The target is the DUF4397 domain-containing protein from Neptunitalea, possibly a single domain of it.

Target sequence: MKKVLVLIIGVLLSSISCNSDDSGTSRVEIRVHNTSDYTYSNIYMDVATGNKSYGDLEPDGYSDYKVLNLAYNIAYIQLEIDGETYYMQPIDYDSEEPLSGGTYTYDIDASDDTTDAYGRLSLTVVSDDE

Starting minibinder sequence: MSLKEAFEKLFRIYEKIADKNISDEERRRAIEEYISVLEIIKDLLYRHPRLAFIVARFIKLLKEDLDKDPQAGLRAARQVNADMKRIFEKLQ

The two are predicted to dock like this:
Amino acid sequence: MKKVLVLIIGVLLSSISCNSDDSGTSRVEIRVHNTSDYTYSNIYMDVATGNKSYGDLEPDGYSDYKVLNLAYNIAYIQLEIDGETYYMQPIDYDSEEPLSGGTYTYDIDASDDTTDAYGRLSLTVVSDDE
Amino acid sequence: MSLKEAFEKLFRIYEKIADKNISDEERRRAIEEYISVLEIIKDLLYRHPRLAFIVARFIKLLKEDLDKDPQAGLRAARQVNADMKRIFEKLQ
């Protein structure tokens, strides 16, 4: 074997299982569900480990799943309804515990009251796994 | 200006923003003043980088909505002010 591979690395990789590398980290797949009567545009979510855009969803629409390394029961959410921007910003992250690996639906609802001081949006995180 | 004094000023300005009897131009000016105090608070939160990031996001949201019109600015300011009260209570 030549040290061309710094091939020590290459050789070691060859002799070690080609499957079992590093994956021990739980992964989550997250989709968004628009549970409101309103069309959402430009859905943006920021979870602790990254951010994703989920595009546009009609009432009762579901997005595709997107893969993230970690997520929590709370997230920053921003979207538009009728050209107006609405958001939900977590202030108190009272849990450092991430969601278990698996698939989740983030149900995002919007109230009819555009003047609510607590904002218009609400989030419920639902495990899709059984 | 101390962090506490900046928050107290912020909340006093919000009372101007929420006054139903002011003009759109007066409301715009009050929201601009609110944003200026948020910039001060963000800088004073140098020991709390996550909270400073949140305040920076609020500044961006307020500027964008105010550029649409003062009523969009008022809607954003209402929620931002409630969230800023929660941040203030957390820091006490």

All structures and outcomes here come from computation, and none has been measured.

## Variant 1

Binder R50 rests on target Y93 and I54 on target Q89, while R57 and R75 form salt bridges with target D46 and E84. How does R50T/I54Y/R57L/R75L compare with the starting design, the first baseline?

It is predicted to diminish binding greatly, and no reliable complex emerges. Leucine cannot pair with an acid, so the lost salt bridges are plausible causes.

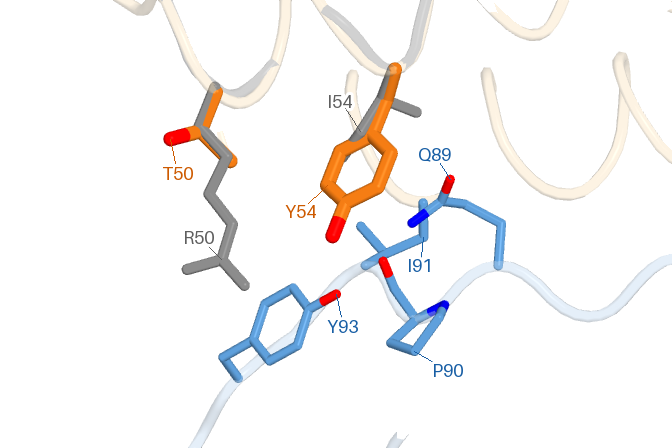
I54Y and R50T overlaid on the earlier pose near target Q89, I91 and Y93, with old side chains gray, new ones orange and target residues blue. In every panel, a dashed line is a polar contact in that particular model; the description keeps to bonds found in a majority of the models.

## Variant 2

Binder L61 packs against target Y87 and D83 hydrogen-bonds to it, while R57 and R75 pair with target acids. What follows from R57E/L61V/R75Y/D83W?

The variant is a far poorer predicted binder, with no dependable pose. Glutamate at 57 would probably repel target D46, though any of the replacements could contribute.

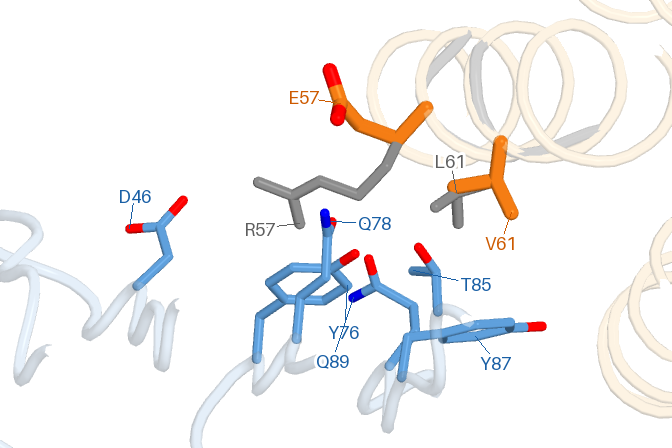
L61V and R57E on the earlier pose, near target D46, Y76 and Y87.

## Variant 3

Binder R50 touches target Y93, R57 meets target D46, Y76 and Q89, R75 meets target E84, and R86 grazes target I91. How does R50Q/R57K/R75P/R86M fare?

The modelled interaction gets weaker. Binder K57 keeps the salt bridge but misses the hydrogen bond to target Q89, and P75 packs on target E84 and Y86 without a charge pair. These losses may matter, as may proline's strain on helix 4.

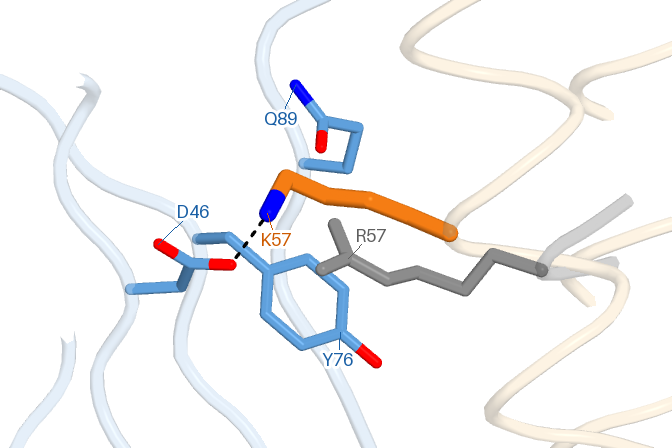
R57K with target D46, Y76 and Q89.

## Variant 4

In helix 3, binder R50 and I54 lie against target Y93 and Q89. What does R50F/I54W do?

The pair is computed to be strongly unfavorable, leaving the binder's placement uncertain. The bulky rings may not fit this edge of the site.

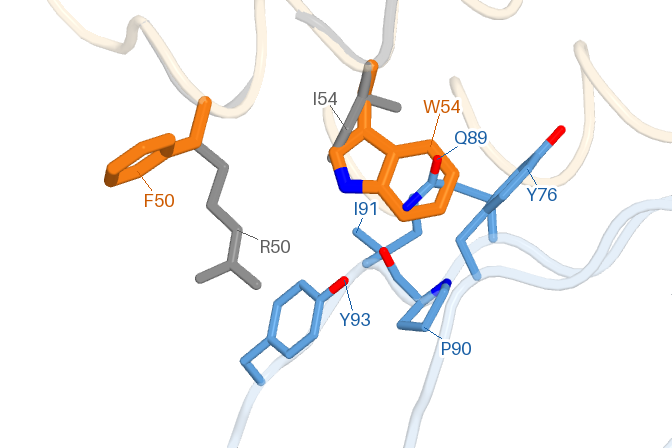
R50F and I54W on the earlier pose, near target Q89, I91 and Y93.

## Variant 5

Binder K60 has no lasting target contact, and D65 only brushes target T85. What is the effect of K60N/D65N?

It is predicted to be beneficial and becomes the baseline. Binder N60 stays clear of the target and N65 still brushes target T85, so contacts do not explain the gain. Removing an acid near target E80 and E84 might help.

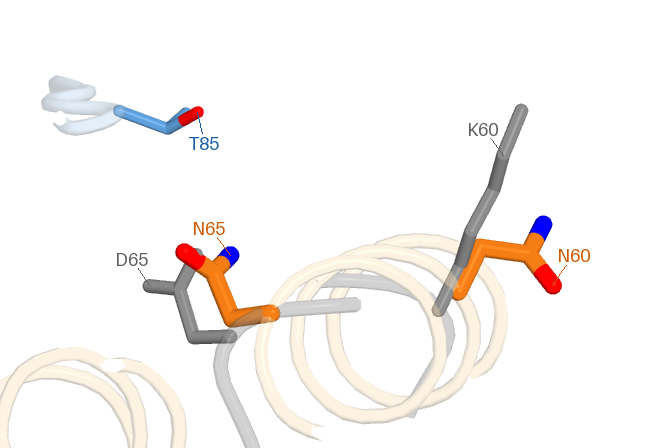
D65N and K60N, with target T85.

## Variant 6

Binder K68 hydrogen-bonds to the backbone of target G83, and R78 packs on target T115 and A117. How does K68D/R78Q perform?

Predicted binding falls sharply, and no trustworthy pose remains. Aspartate cannot donate lysine's hydrogen bond, and both replacements make the binder more negative against an acidic target, a likely mismatch.

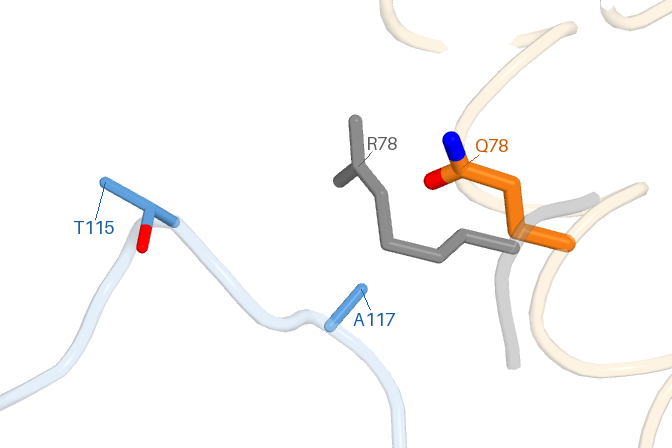
R78Q with target T115 and A117.

## Variant 7

Binder L51 makes no stable contact, A72 grazes target E84, R78 rests on target T115 and A117, and Q79 hydrogen-bonds to the backbone of target Y87. What comes of L51G/A72V/R78F/Q79K?

This is a much poorer predicted binder. The pose shifts: binder V72 reaches target T115 and K79 reaches target Y118, while F78 loses touch. Losing the backbone hydrogen bond may have helped dislodge helix 4.

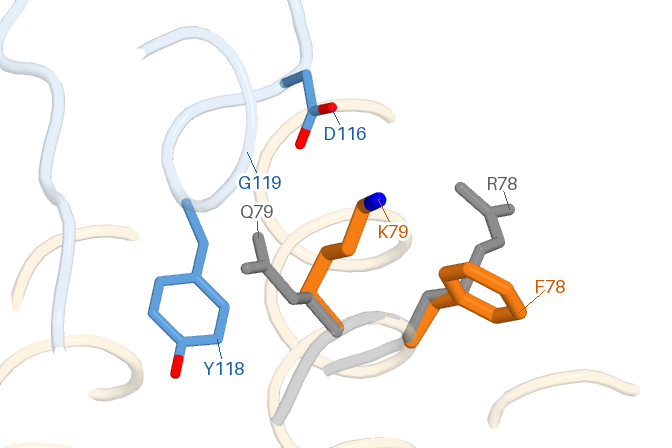
Q79K and R78F near target D116, Y118 and G119, with the old binder laid onto the new pose.

## Variant 8

Binder R57 pairs with target D46, N65 brushes target T85, and Q79 and D83 hydrogen-bond to target Y87. What happens with R57Q/N65E/Q79Y/D83E?

The set is predicted to be highly deleterious and gives no credible complex. Removing a salt bridge while disturbing the hydrogen bonds to target Y87 probably costs too much.

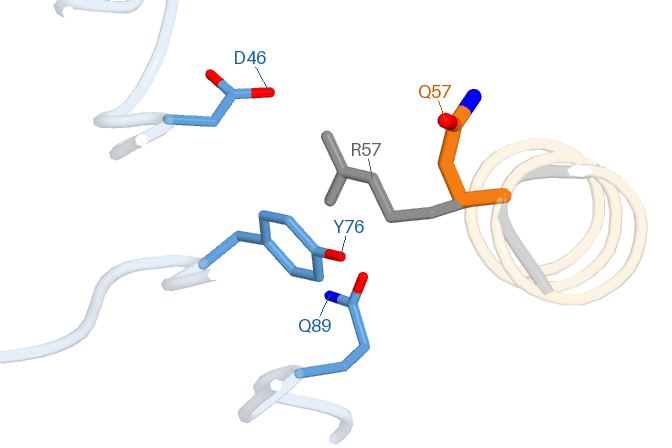
R57Q on the earlier pose, with target D46, Y76 and Q89.

## Variant 9

Binder R50 contacts target Y93, F58 covers target Y87 and Q89, I87 packs on target I91, and K90 grazes target I91 and D92. How does R50Q/F58A/I87Y/K90A compare?

The modelled interaction gets much weaker, and the docking is unresolved. One suspect is alanine at 58, too small to fill the ring's place.

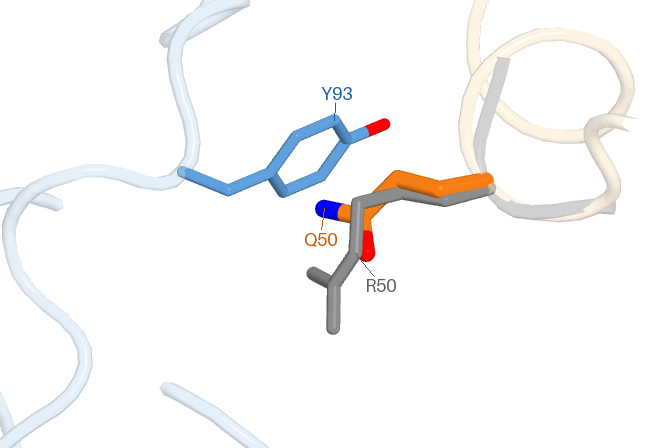
R50Q on the earlier pose, with target Y93.

## Variant 10

Binder R50 lies on target Y93, and K90 lightly touches target I91 and D92. What does R50N/K90Y bring?

It is computed to be unfavorable. Binder N50 only skims target L5 and I9, Y90 packs on target D92, and V80 loses its backbone hydrogen bond to target Y87. Tyrosine may suit the neighboring aspartate less well than lysine does.

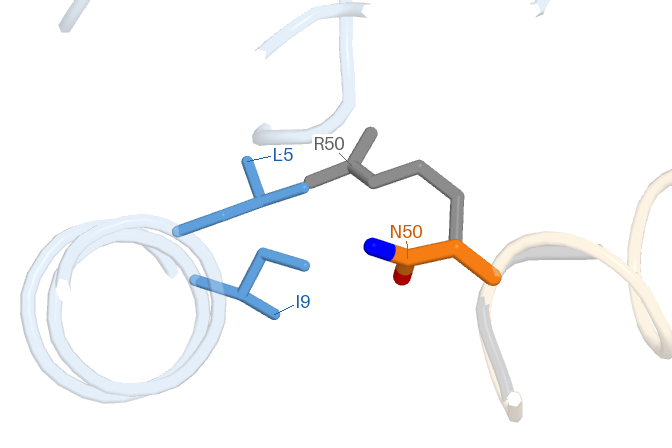
R50N near target L5 and I9, with the old binder laid onto the new pose.

## Variant 11

Binder R50 meets target Y93, and F58 spans target Y87 and Q89. Where does R50G/F58L leave the design?

Binding is predicted to diminish. Binder G50 makes no lasting contact, L58 reaches only target Y87, and V80 stops packing on that tyrosine. Leucine probably covers too little surface, and glycine may loosen helix 3.

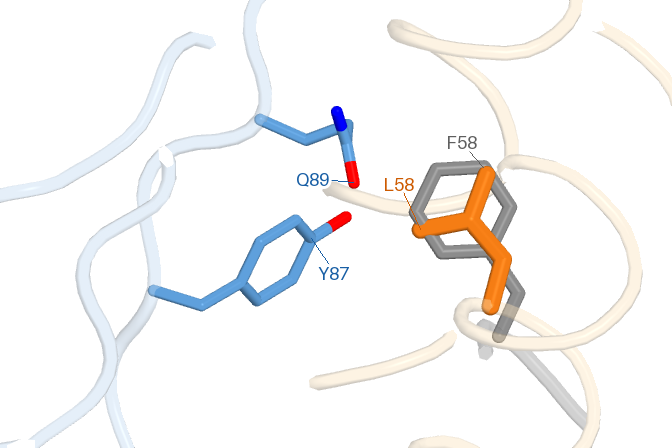
F58L with target Y87 and Q89.

## Variant 12

Binder Q79 hydrogen-bonds to the backbone of target Y87 and packs on Y87 and G119, while binder A82 sits against target A117. What results from Q79I/A82V?

The pair is computed to be very unfavorable, with no convincing pose. Isoleucine cannot make that hydrogen bond, and valine may crowd the target loop.

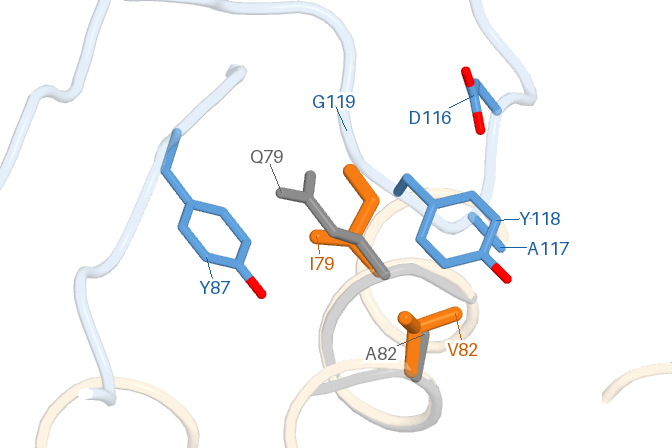
Q79I and A82V on the earlier pose, near target Y87, A117 and G119.

## Variant 13

Binder R50 touches target Y93, L61 packs on target Y87, N65 brushes target T85, and L51 has no stable contact. How does R50S/L51I/L61I/N65D fare?

It is a far poorer predicted binder, and its position cannot be assigned reliably. Isoleucine's branching near the backbone may spoil the fit at 61, and N65D reverses part of the earlier gainful pair.

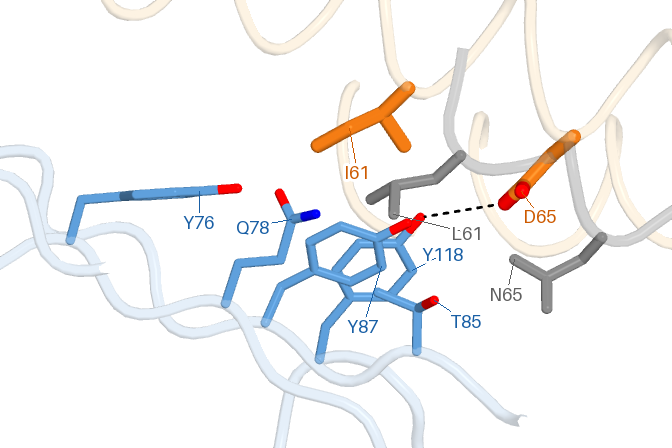
L61I and N65D on the earlier pose, near target T85 and Y87.

## Variant 14

Binder R50 rests on target Y93, while E64, Q71 and A76 have no lasting target contacts. What is the effect of R50N/E64D/Q71N/A76I?

It is predicted to boost binding greatly and becomes the baseline. Binder N50, D64 and N71 make no stable contacts, and I76 lightly touches target T85 and Y87. Binder R75 trades packing on target E84 for a hydrogen bond to the backbone of target T85, keeping its salt bridge, although binder D69 now lies near the like-charged E84. Isoleucine may help seat helix 4, but no replacement can be credited alone.

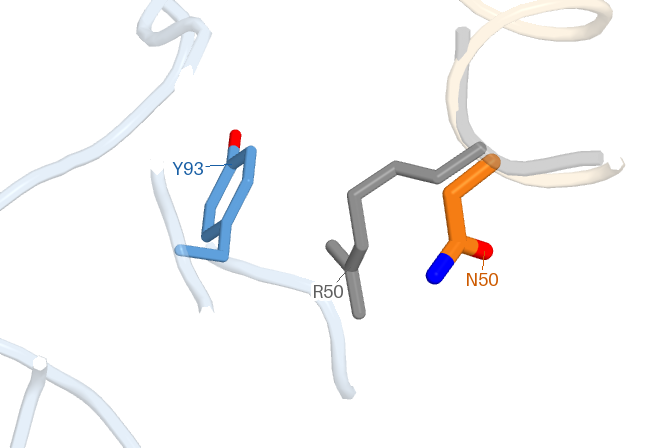
R50N with target Y93.

## Variant 15

Binder R57 meets target D46, Y76 and Q89, and F58 covers target Y87 and Q89. Binder K68 now hydrogen-bonds to target T85, and A82 touches target A117. What does R57K/F58I/K68R/A82I do?

The modelled interaction gets far weaker. Binder R68 adds a salt bridge to target E80 and I82 reaches target Y118, but K57 loses target Q89 and I58 loses stable contact altogether. Those central losses appear to outweigh the additions.

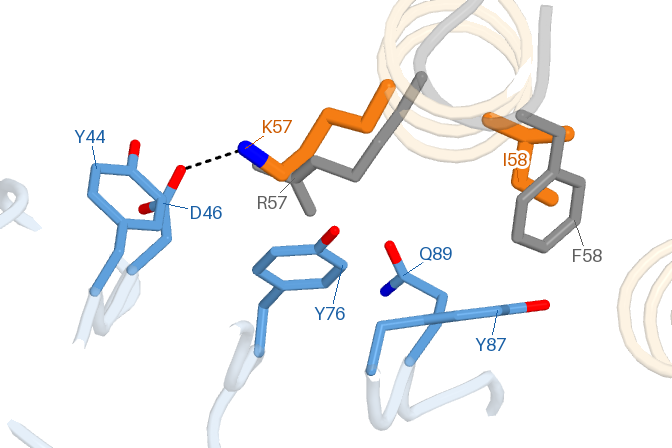
R57K and F58I near target D46, Y76, Y87 and Q89.

## Variant 16

Binder I54 packs on target Q89, while R75 pairs with target E84, hydrogen-bonds to the T85 backbone and rests on Y86. How does I54L/R75L perform?

It is predicted to be strongly deleterious. Binder L54 retains its contact, whereas L75 only packs on target E84 and Y86. Arginine's missing salt bridge and hydrogen bond are the likelier explanation.

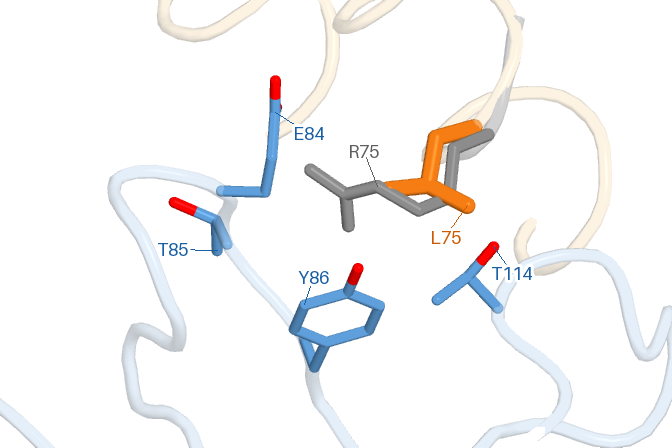
R75L near target E84, T85 and Y86, with the old binder laid onto the new pose.

## Variant 17

Binder R57 and R75 hold salt bridges to target D46 and E84. What follows from R57H/R75L?

Predicted binding drops steeply. Binder H57 packs on and hydrogen-bonds to target Y76, but both salt bridges vanish, along with the hydrogen bond from binder Q79 to the target Y87 backbone. Shorter, largely uncharged side chains seem to be poor substitutes.

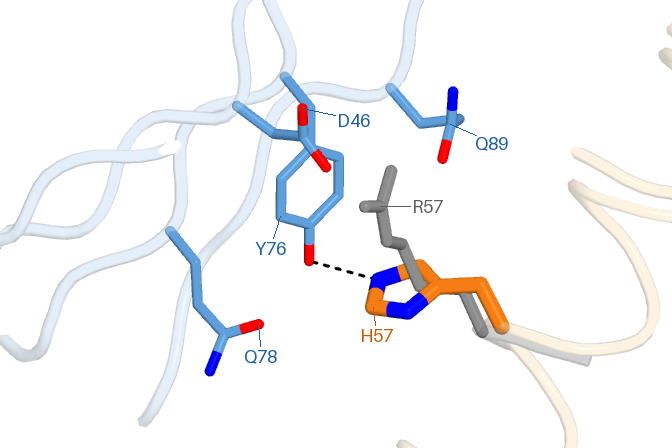
R57H with target D46, Y76 and Q89.

## Variant 18

Binder R57 engages target D46, Y76 and Q89, and K68 hydrogen-bonds to target T85. What comes of R57M/K68E?

The variant is computed to be highly unfavorable. Binder M57 keeps only the packing on target Y76, and E68 has no lasting contact. Methionine mimics arginine's stem without its charged tip, and glutamate may be repelled by target E80 and E84.

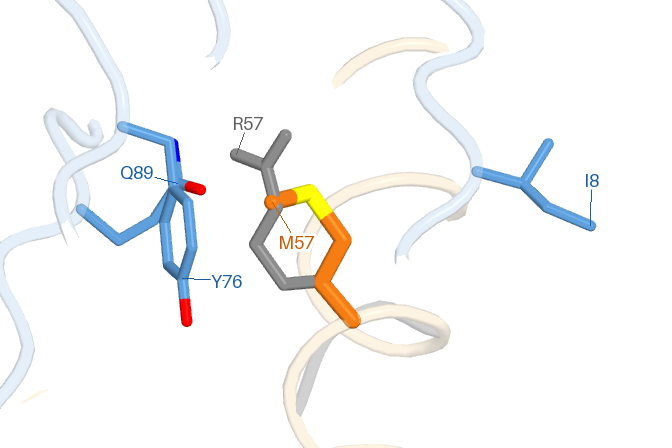
R57M near target Y76 and Q89, with the old binder laid onto the new pose.

## Variant 19

Binder L61 lies against target Y87, and K68 hydrogen-bonds to target T85. How does L61E/K68N compare?

It is a much poorer predicted binder, with no reliable pose. Glutamate probably puts a charge where nonpolar packing is needed, and asparagine may fall short of target T85.

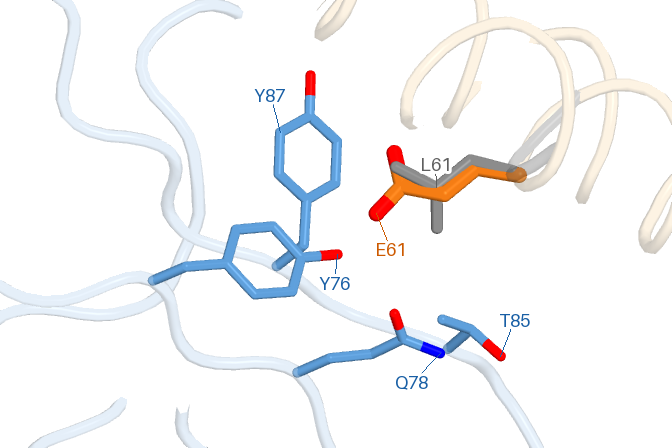
L61E on the earlier pose, near target Y76, T85 and Y87.

## What the target wants

The best predicted binder is variant 14, which carries K60N/D65N and R50N/E64D/Q71N/A76I and far outranks the start.

Final sequence: MSLKEAFEKLFRIYEKIADKNISDEERRRAIEEYISVLEIIKDLLYRHPNLAFIVARFINLLKDNLDKDPNAGLRIARQVNADMKRIFEKLQ

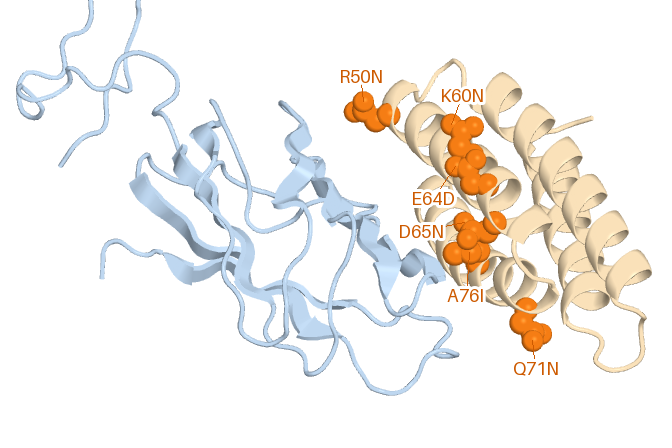
The final complex, with the target pale blue, the binder pale orange and side chains that differ from the start as orange spheres.

Replacements always came in groups, so preferences at single positions are inferred. The predictions favor surrounding target Y87 with an aromatic ring at binder 58, nonpolar L61 and V80, and hydrogen bonds from Q79 and D83. They also favor arginines at binder 57 and 75, which combine packing and hydrogen bonds with salt bridges to target D46 and E84.

Around this core, the best model keeps binder I54 on target Q89, K68 at target T85, R78 and a small A82 against the target T115–A117 loop, I87 on target I91, and K90 paired with target D92. Binder R50 appears dispensable, and both gains came from changing positions with little or peripheral contact.

The predictions argue against removing either anchoring arginine, shrinking F58, replacing Q79, enlarging A82, or placing acids at binder 57, 61 or 68.